# A minibinder against a Pleosporales acyl-CoA N-acyltransferase

Target, an acyl-CoA N-acyltransferase from Pleosporales (possibly a single domain): MPSSSPAPPPQWIVTPVPPSSQDEILPFIAFARKCMFPNHTLTPDTSSLLSTPDSAFFCARSTQGSLIGIIGFIPYDFRFPHLSFQEKYKSFSTVEIIRLFVLPEWRGQGVAGALWDAVEEEAGRRKVECMYLHTHPFLEGAEGFWEKRGFEVVLKEEDGVWGTVHMERRLCGDQ

Starting binder, a 63-residue minibinder: MSFIEELLIELIKKLSKAKTFAEYYAVKKEFKAILKERNASKEEKQQVQDVLDEYKLLYMSDA

Predicted structure:
Amino acid sequence: MPSSSPAPPPQWIVTPVPPSSQDEILPFIAFARKCMFPNHTLTPDTSSLLSTPDSAFFCARSTQGSLIGIIGFIPYDFRFPHLSFQEKYKSFSTVEIIRLFVLPEWRGQGVAGALWDAVEEEAGRRKVECMYLHTHPFLEGAEGFWEKRGFEVVLKEEDGVWGTVHMERRLCGDQ
Amino acid sequence: MSFIEELLIELIKKLSKAKTFAEYYAVKKEFKAILKERNASKEEKQQVQDVLDEYKLLYMSDA
């Protein structure tokens, strides 16, 4: 009897989002936001998201090709003028980590960590100096996930149900 | 029409015109000041907050 086959490949893979995937990716992002914010009816306009200059997006897919997760970053855009801590971002190459989501049935398998690894690697390649993100207490486990990845809280807002937690990580990397 | 009904109509009108988070935030500050000046009830404050929370989603890209 021949020896057994090698261990099977992982059930999912992470790849960059190519520009040609927009018609598939944007509906997945919209679906993810409905899962995360089920009580909100307003829909943000994401039609330009993947074409944002200097952005990067990564998706996770099952071996059957189905989208199961997403993450990305965009250059920090200063859209929140009340956040005084952001003044330092004028002096550093800073990106905002956005849109982390993994389908519920795929959670607990390391997919979110693999999506983050892709972002971290790409930010390093681009010599990004700082990363910013915000998250919320109602996104179960999110703050802890980011703390384990070297992010620190810089502000917890008192903004109603949002409870927005602003976090950053400086990348004094190896080059 | 009640104070709160008129206030919510004006709030939605201004939030619908906001194009940026800075404009959204200015409207938020204006309406919270009105609630404080009028000694608004807990229920009235919550009604305003619910509308503010709905519109905030347009500017958030949470991780």

The binder's third helix runs between two target loops, one carrying H40 and L42, the other D159 to W162. Its C-terminal tail, M60 to A63, reaches the target strands bearing E96 to I98 and L133 to T135, close to target arginines R33, R79 and R99. Helix 2 adds a separate patch, where binder F21, A22 and Y25 meet the target's F80–H82 loop.

All structures and binding changes here come from computational prediction rather than laboratory measurement. Each round edits the best design so far, the incumbent, and is compared with it.

1. S61D leaves predicted affinity about the same. In the tail, the serine hydrogen-bonds to target R79 and E96; the aspartate instead forms salt bridges with R79 and R99, keeping the contact with I98 and the backbone bond to H134. One set of polar partners seems to replace another of similar value. The starting design remains the incumbent.

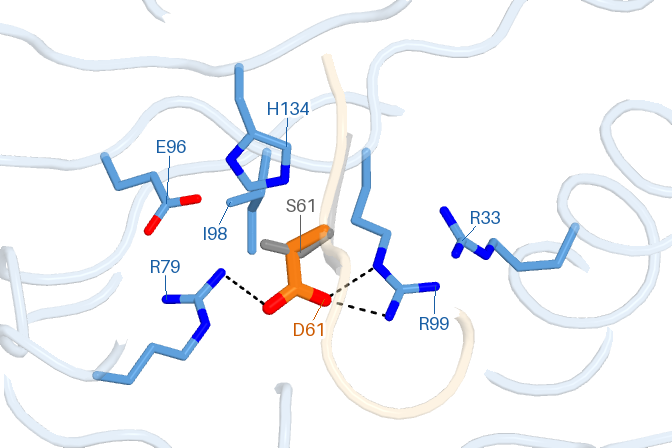
S61D, with the old side chain in gray, the new one in orange, and target residues including R79, E96 and R99 in blue. Here and below, any dashes link polar atoms that lie close in one sampled model; the text follows the consensus of the predictions, so the two can differ.

2. L58F is predicted to impair binding. This helix 3 leucine rests against target L42. The ring keeps that contact and reaches target P44, which binder L57 now touches too. The extra contact brings no benefit, perhaps because a rigid ring fits this loop less well. Leucine stays.

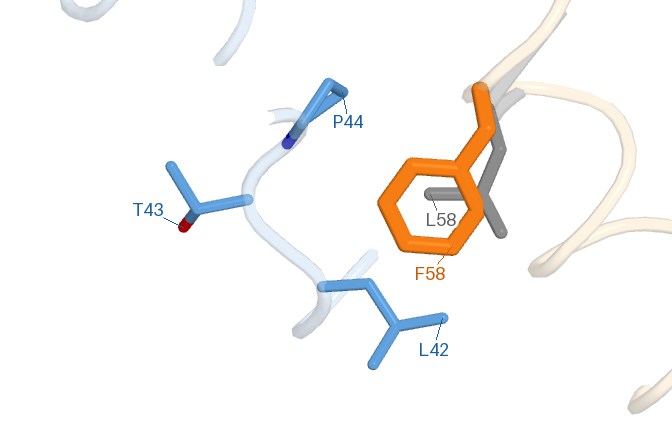
L58F beside target L42, T43 and P44.

3. Q49L + K56R, both in helix 3, has no clear predicted effect. Leucine loses the glutamine's contact with target G160. Arginine stays against target W162, swaps the lysine's salt bridge with D159 for one with E157, and hydrogen-bonds to T164, while binder K28 picks up D159. Gains and losses may cancel, and neither edit is kept.

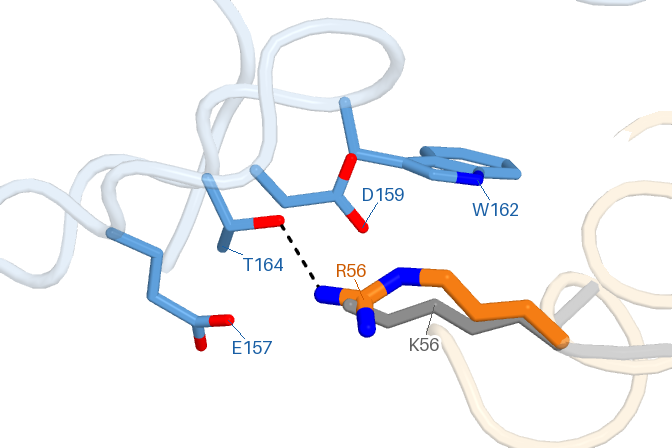
K56R with target E157, D159, W162 and T164.

4. Y55F + L58E ranks lower and is dropped. On helix 3, phenylalanine meets target L42 as the tyrosine does, but glutamate gives up L42 and only grazes P44. Replacing a hydrophobic partner for L42 with a charge is the likelier cost, although the two edits are not separated.

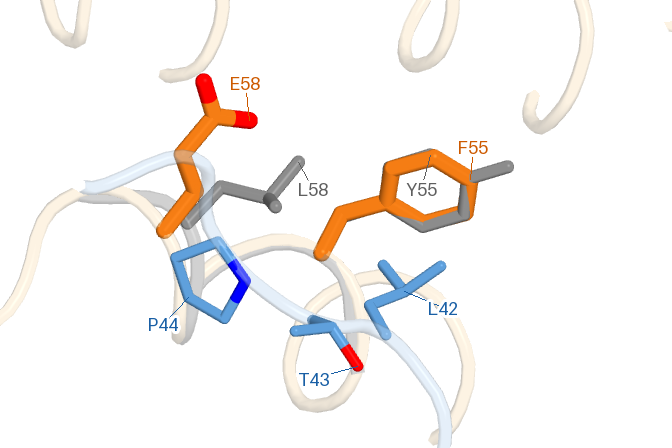
Y55F and L58E near target L42, T43 and P44.

5. With L57K + D62E, predicted affinity is essentially unchanged. In helix 3, lysine loses the leucine's contact with target F37 but hydrogen-bonds to the backbone of H40 and L42. In the tail, the longer glutamate adds a salt bridge to target R33 and touches H134 and L139. Binder S61 loses its bonds to target R79 and E96, which may offset these gains. The incumbent stands.

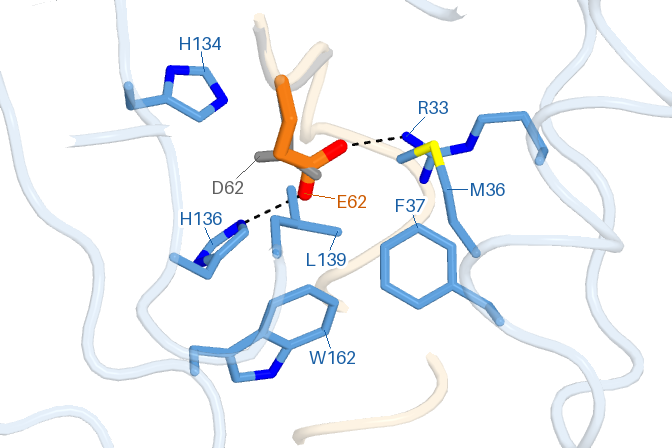
D62E among target R33, F37, H134, H136 and L139.

6. D53H + S61L ranks level with the incumbent and is not adopted. Histidine still lies against target V161 and W162, without the backbone hydrogen bond to W162. Leucine trades the serine's polar bonds for side-chain packing against target R79 and a backbone bond to R99. Position 61 appears to accept quite different chemistries.

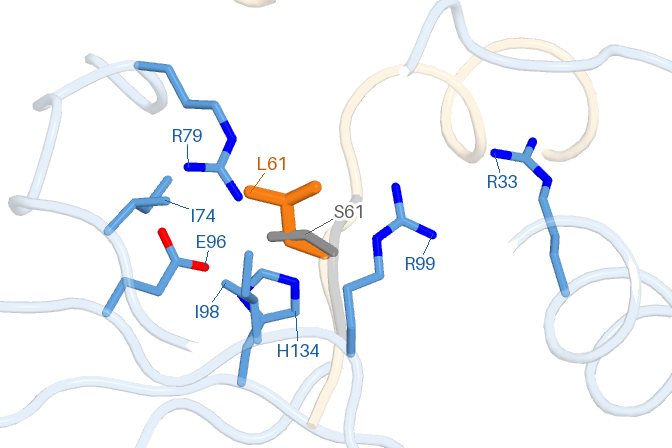
S61L with target R79, E96, I98 and R99.

7. F21L + M60R is predicted to impair binding severely. In the incumbent, F21 contacts target F80 and H82, while M60 nestles among F80, H134 and W162. The variant cannot be placed reliably on the target, so its contacts are unknown. Shrinking one hydrophobic anchor and charging another could both contribute. The pair is discarded.

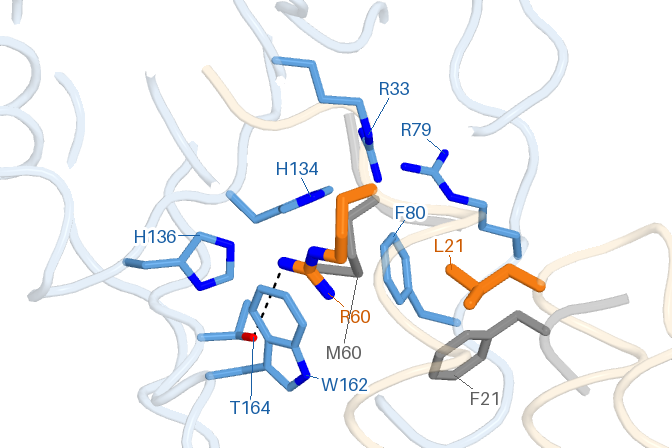
F21L and M60R, with target residues including R33, F80, H134 and W162.

8. F21M on its own lowers predicted affinity. Methionine keeps target F80 but loses H82, and binder M60 comes away from target F80 and H134. A new hydrogen bond from binder Y25 to target E157 does not compensate. The phenylalanine, which stays, probably both fits this aromatic loop and helps seat the tail.

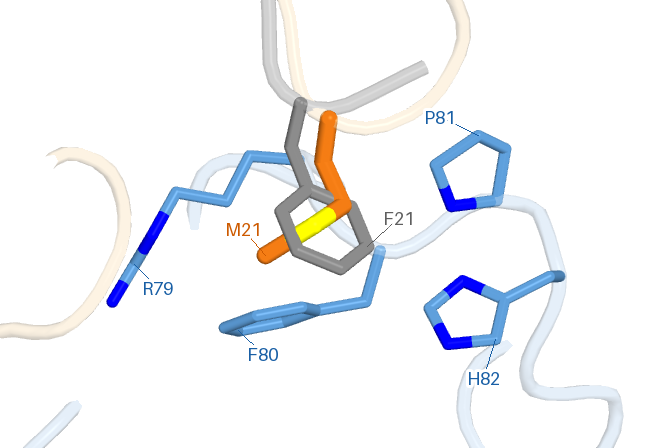
F21M against target R79, F80, P81 and H82.

9. Y25S is predicted to be roughly neutral. Serine gives up the tyrosine's contact with target H82, and binder A22 and M60 lose target P81 and W162 respectively, while binder D53 gains a hydrogen bond to W162. Y25 seems to matter less to the helix 2 patch than F21 does. The incumbent is unchanged.

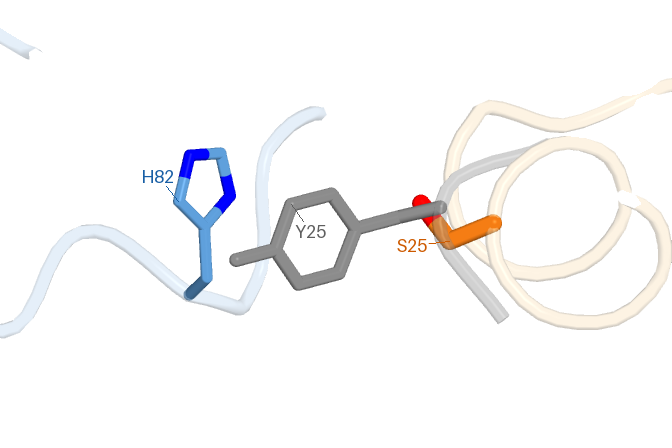
Y25S beside target H82.

10. F21M + D53T is expected to hurt. Methionine touches target R79 and F80 but again misses H82, and binder M60 again loses F80 and H134. Threonine keeps target W162 but not V161. Since F21M ranks lower by itself, the threonine's share is unclear. Neither is carried forward.

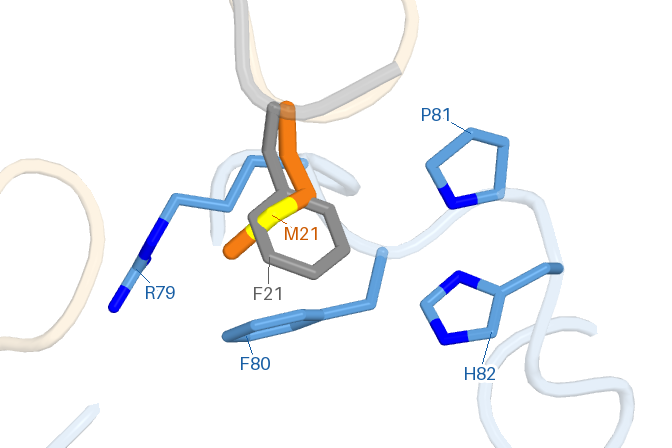
F21M with the target loop from R79 to H82.

11. For K56V, the predicted effect is positive. Valine loses the lysine's salt bridge to target D159 and only brushes W162. However, binder K28 and K32 now both pair with D159, and binder D53 settles against target G160. The benefit may come from this rearrangement, since the valine itself contributes little contact. This design becomes the incumbent.

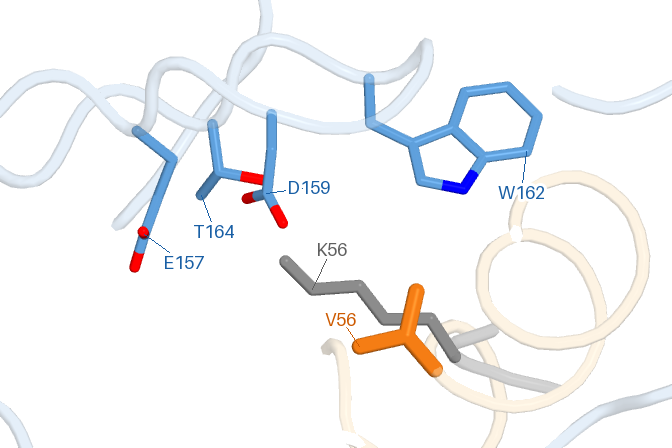
K56V near target E157, D159, W162 and T164.

12. Predicted affinity is lower with D53E. The incumbent's aspartate touches target G160, V161 and W162 and hydrogen-bonds with the last two. Glutamate retains the bond to the V161 backbone and contact with W162, but loses the rest. With the charge unchanged, the extra methylene is probably a poorer fit to this loop. Aspartate stays.

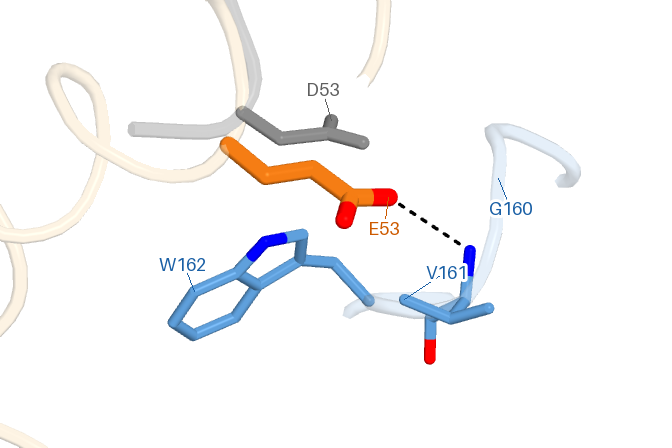
D53E against target G160, V161 and W162.

13. L57A + D62S is predicted to improve binding. Alanine gives up target F37 and H40 but keeps W162 and the backbone bond to R33. Serine sheds the incumbent aspartate's salt bridge with target R33 and contact with M36, preserving the bonds to R99 and H136. Binder V56 and M60 now sit against W162, so smaller side chains may let the helix end settle better. Neither edit can be credited alone, and both enter the incumbent.

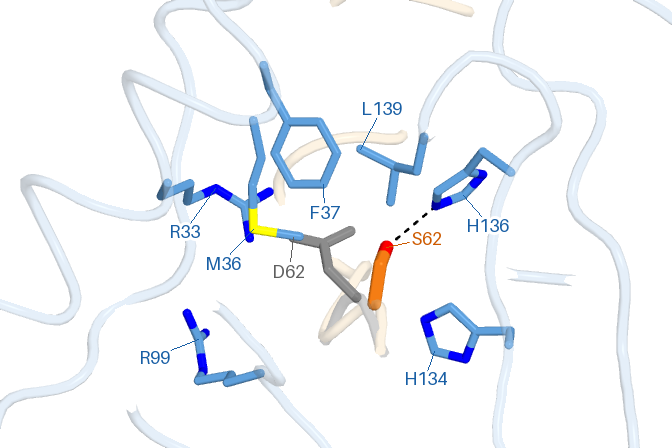
D62S with target R33, M36, R99 and H136.

14. D53N + Y55F ranks lower. Asparagine loses target G160 and the hydrogen bond to the V161 backbone, while phenylalanine keeps L42. The salt bridge from binder K32 to target D159 and the bond from binder E54 to target T41 also disappear. The contacts point toward position 53, but Y55F appears in round 4 too and cannot be cleared. Both are set aside.

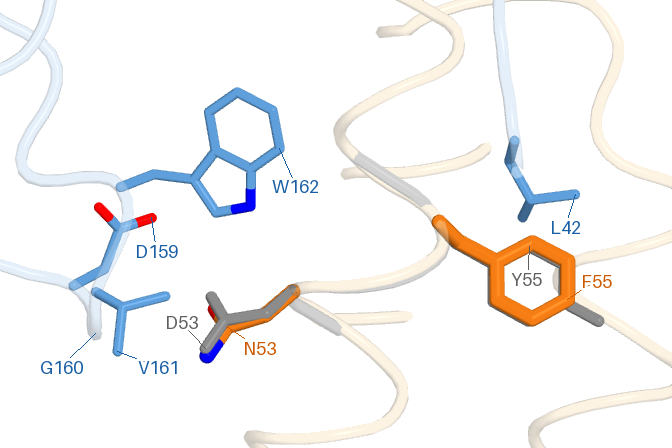
D53N and Y55F with target L42 and D159 to W162.

15. A57R has a strongly negative predicted effect. Arginine loses the backbone bond to target R33, reaches H136 and T164, and the whole binder shifts. Binder F21 leaves the target's F80–H82 loop, while binder I12 and L15 meet target L42. Lysine is tolerated here alongside D62E in round 5, so the trouble may be the bulkier guanidinium group or the changed surroundings rather than charge alone. Alanine stays.

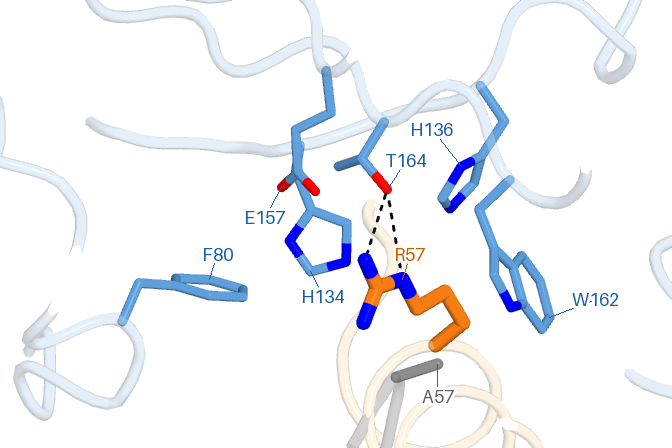
A57R, with the old binder overlaid on the new pose, near target H136, W162 and T164.

16. Predicted affinity is higher with V56R + S61D. Arginine lies against target W162, as valine does, and bridges to both E157 and D159, while binder K28 and K32 release D159. Aspartate adds salt bridges to target R79 and R99. Each charge thus faces an oppositely charged pair. Neither residue brings a gain in its earlier setting (rounds 1 and 3), so the benefit may depend on their combination or on A57 and S62. This is the new incumbent.

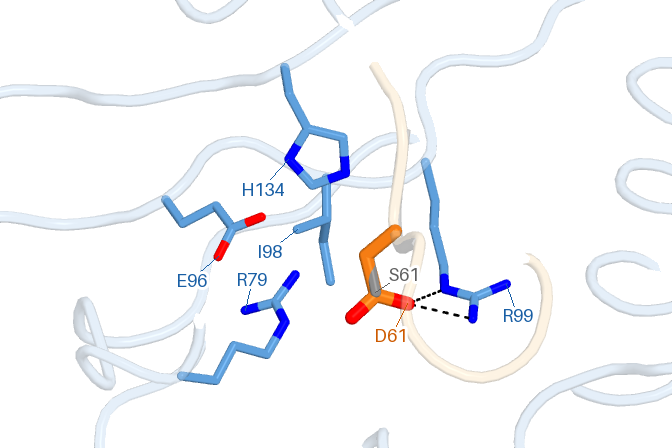
S61D among target R79, E96, I98, R99 and H134.

17. F21D + Y25R ranks far lower and is dropped. Aspartate touches target F80 but loses H82; arginine keeps H82 and gains a salt bridge to E157. Further away, binder Q49 and D53 lose target G160. A carboxylate is a poor substitute for a ring against F80, which fits the earlier results at position 21, though Y25R may share the cost.

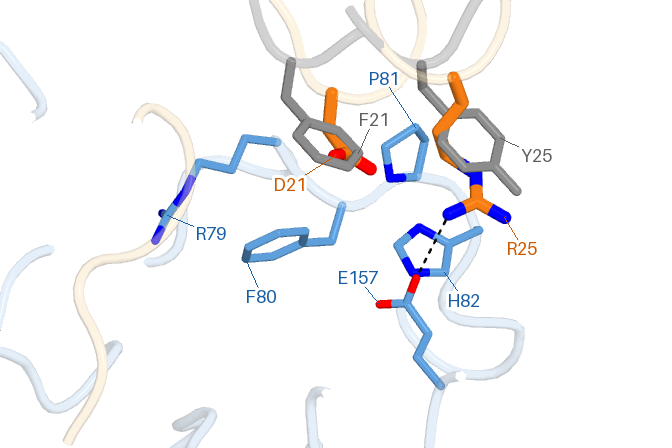
F21D and Y25R with target F80, H82 and E157.

18. Y59Q is expected to hurt badly. At the end of helix 3, both residues make only a backbone hydrogen bond to target R79, so direct contacts do not explain the result. Elsewhere, binder D61 sits close to the like-charged target E96, and binder M60 and D53 lose target F80 and G160 respectively. The tyrosine may support the binder's own structure, and it is retained.

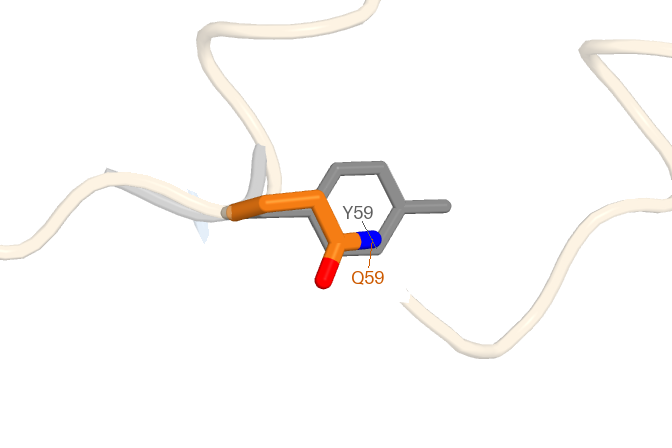
Y59Q, with no target residue close enough to be drawn.

19. L58W + M60Q is predicted to impair binding. Tryptophan touches the same target L42 and T43 as leucine. Glutamine keeps target W162 and hydrogen-bonds to H136, but loses the methionine's contacts with F80 and H134. Both a large ring at 58 and a polar group at 60 are plausible costs. The incumbent holds.

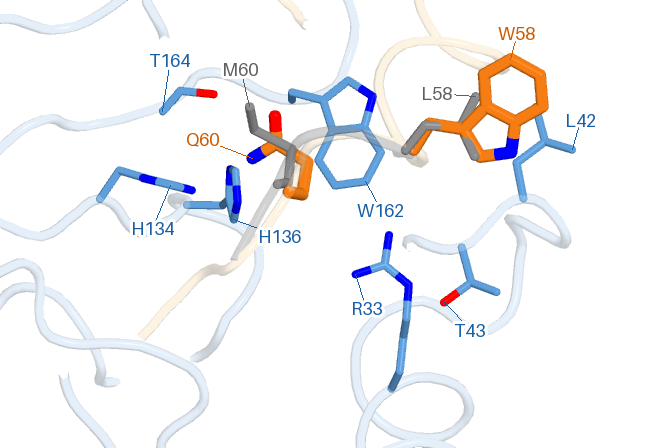
L58W and M60Q with target L42, T43, H134, H136 and W162.

The best design overall comes from round 16. It differs from the start by K56R + L57A + S61D + D62S, ranks far higher, and has a confidently predicted interface.

Final binder: MSFIEELLIELIKKLSKAKTFAEYYAVKKEFKAILKERNASKEEKQQVQDVLDEYRALYMDSA

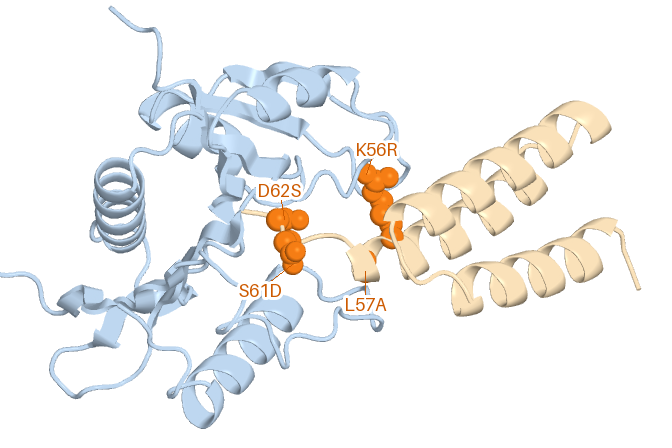
The final complex, with the target in pale blue, the binder in pale orange, and side chains changed from the start as orange spheres.

For this target, the predictions favor an aromatic F21 against target F80 and H82, leucine at 58 against target L42, and a short aspartate at 53 along the target's G160–W162 loop. Methionine at 60 suits the space among target F80, H134 and W162, though it is never edited alone. Y59 is worth keeping despite its lack of side-chain contact with the target.

The tail holds on largely through backbone hydrogen bonds to target R33, R99, H134 and T135, with binder A63 against target I97, L133 and W146. Around it, the predictions favor two pairs: small residues at 57 and 62, and complementary charges, with binder R56 facing target E157 and D159 and binder D61 facing target R79 and R99.

The predictions disfavor methionine at 21, glutamate at 53, arginine at 57, phenylalanine at 58 and glutamine at 59, each tested singly. Evidence against charge at 21 or 58, and against polar residues at 60, comes only from paired edits. Added contacts or salt bridges are not reliably expected to help, especially when F21 or M60 loses its grip on the target.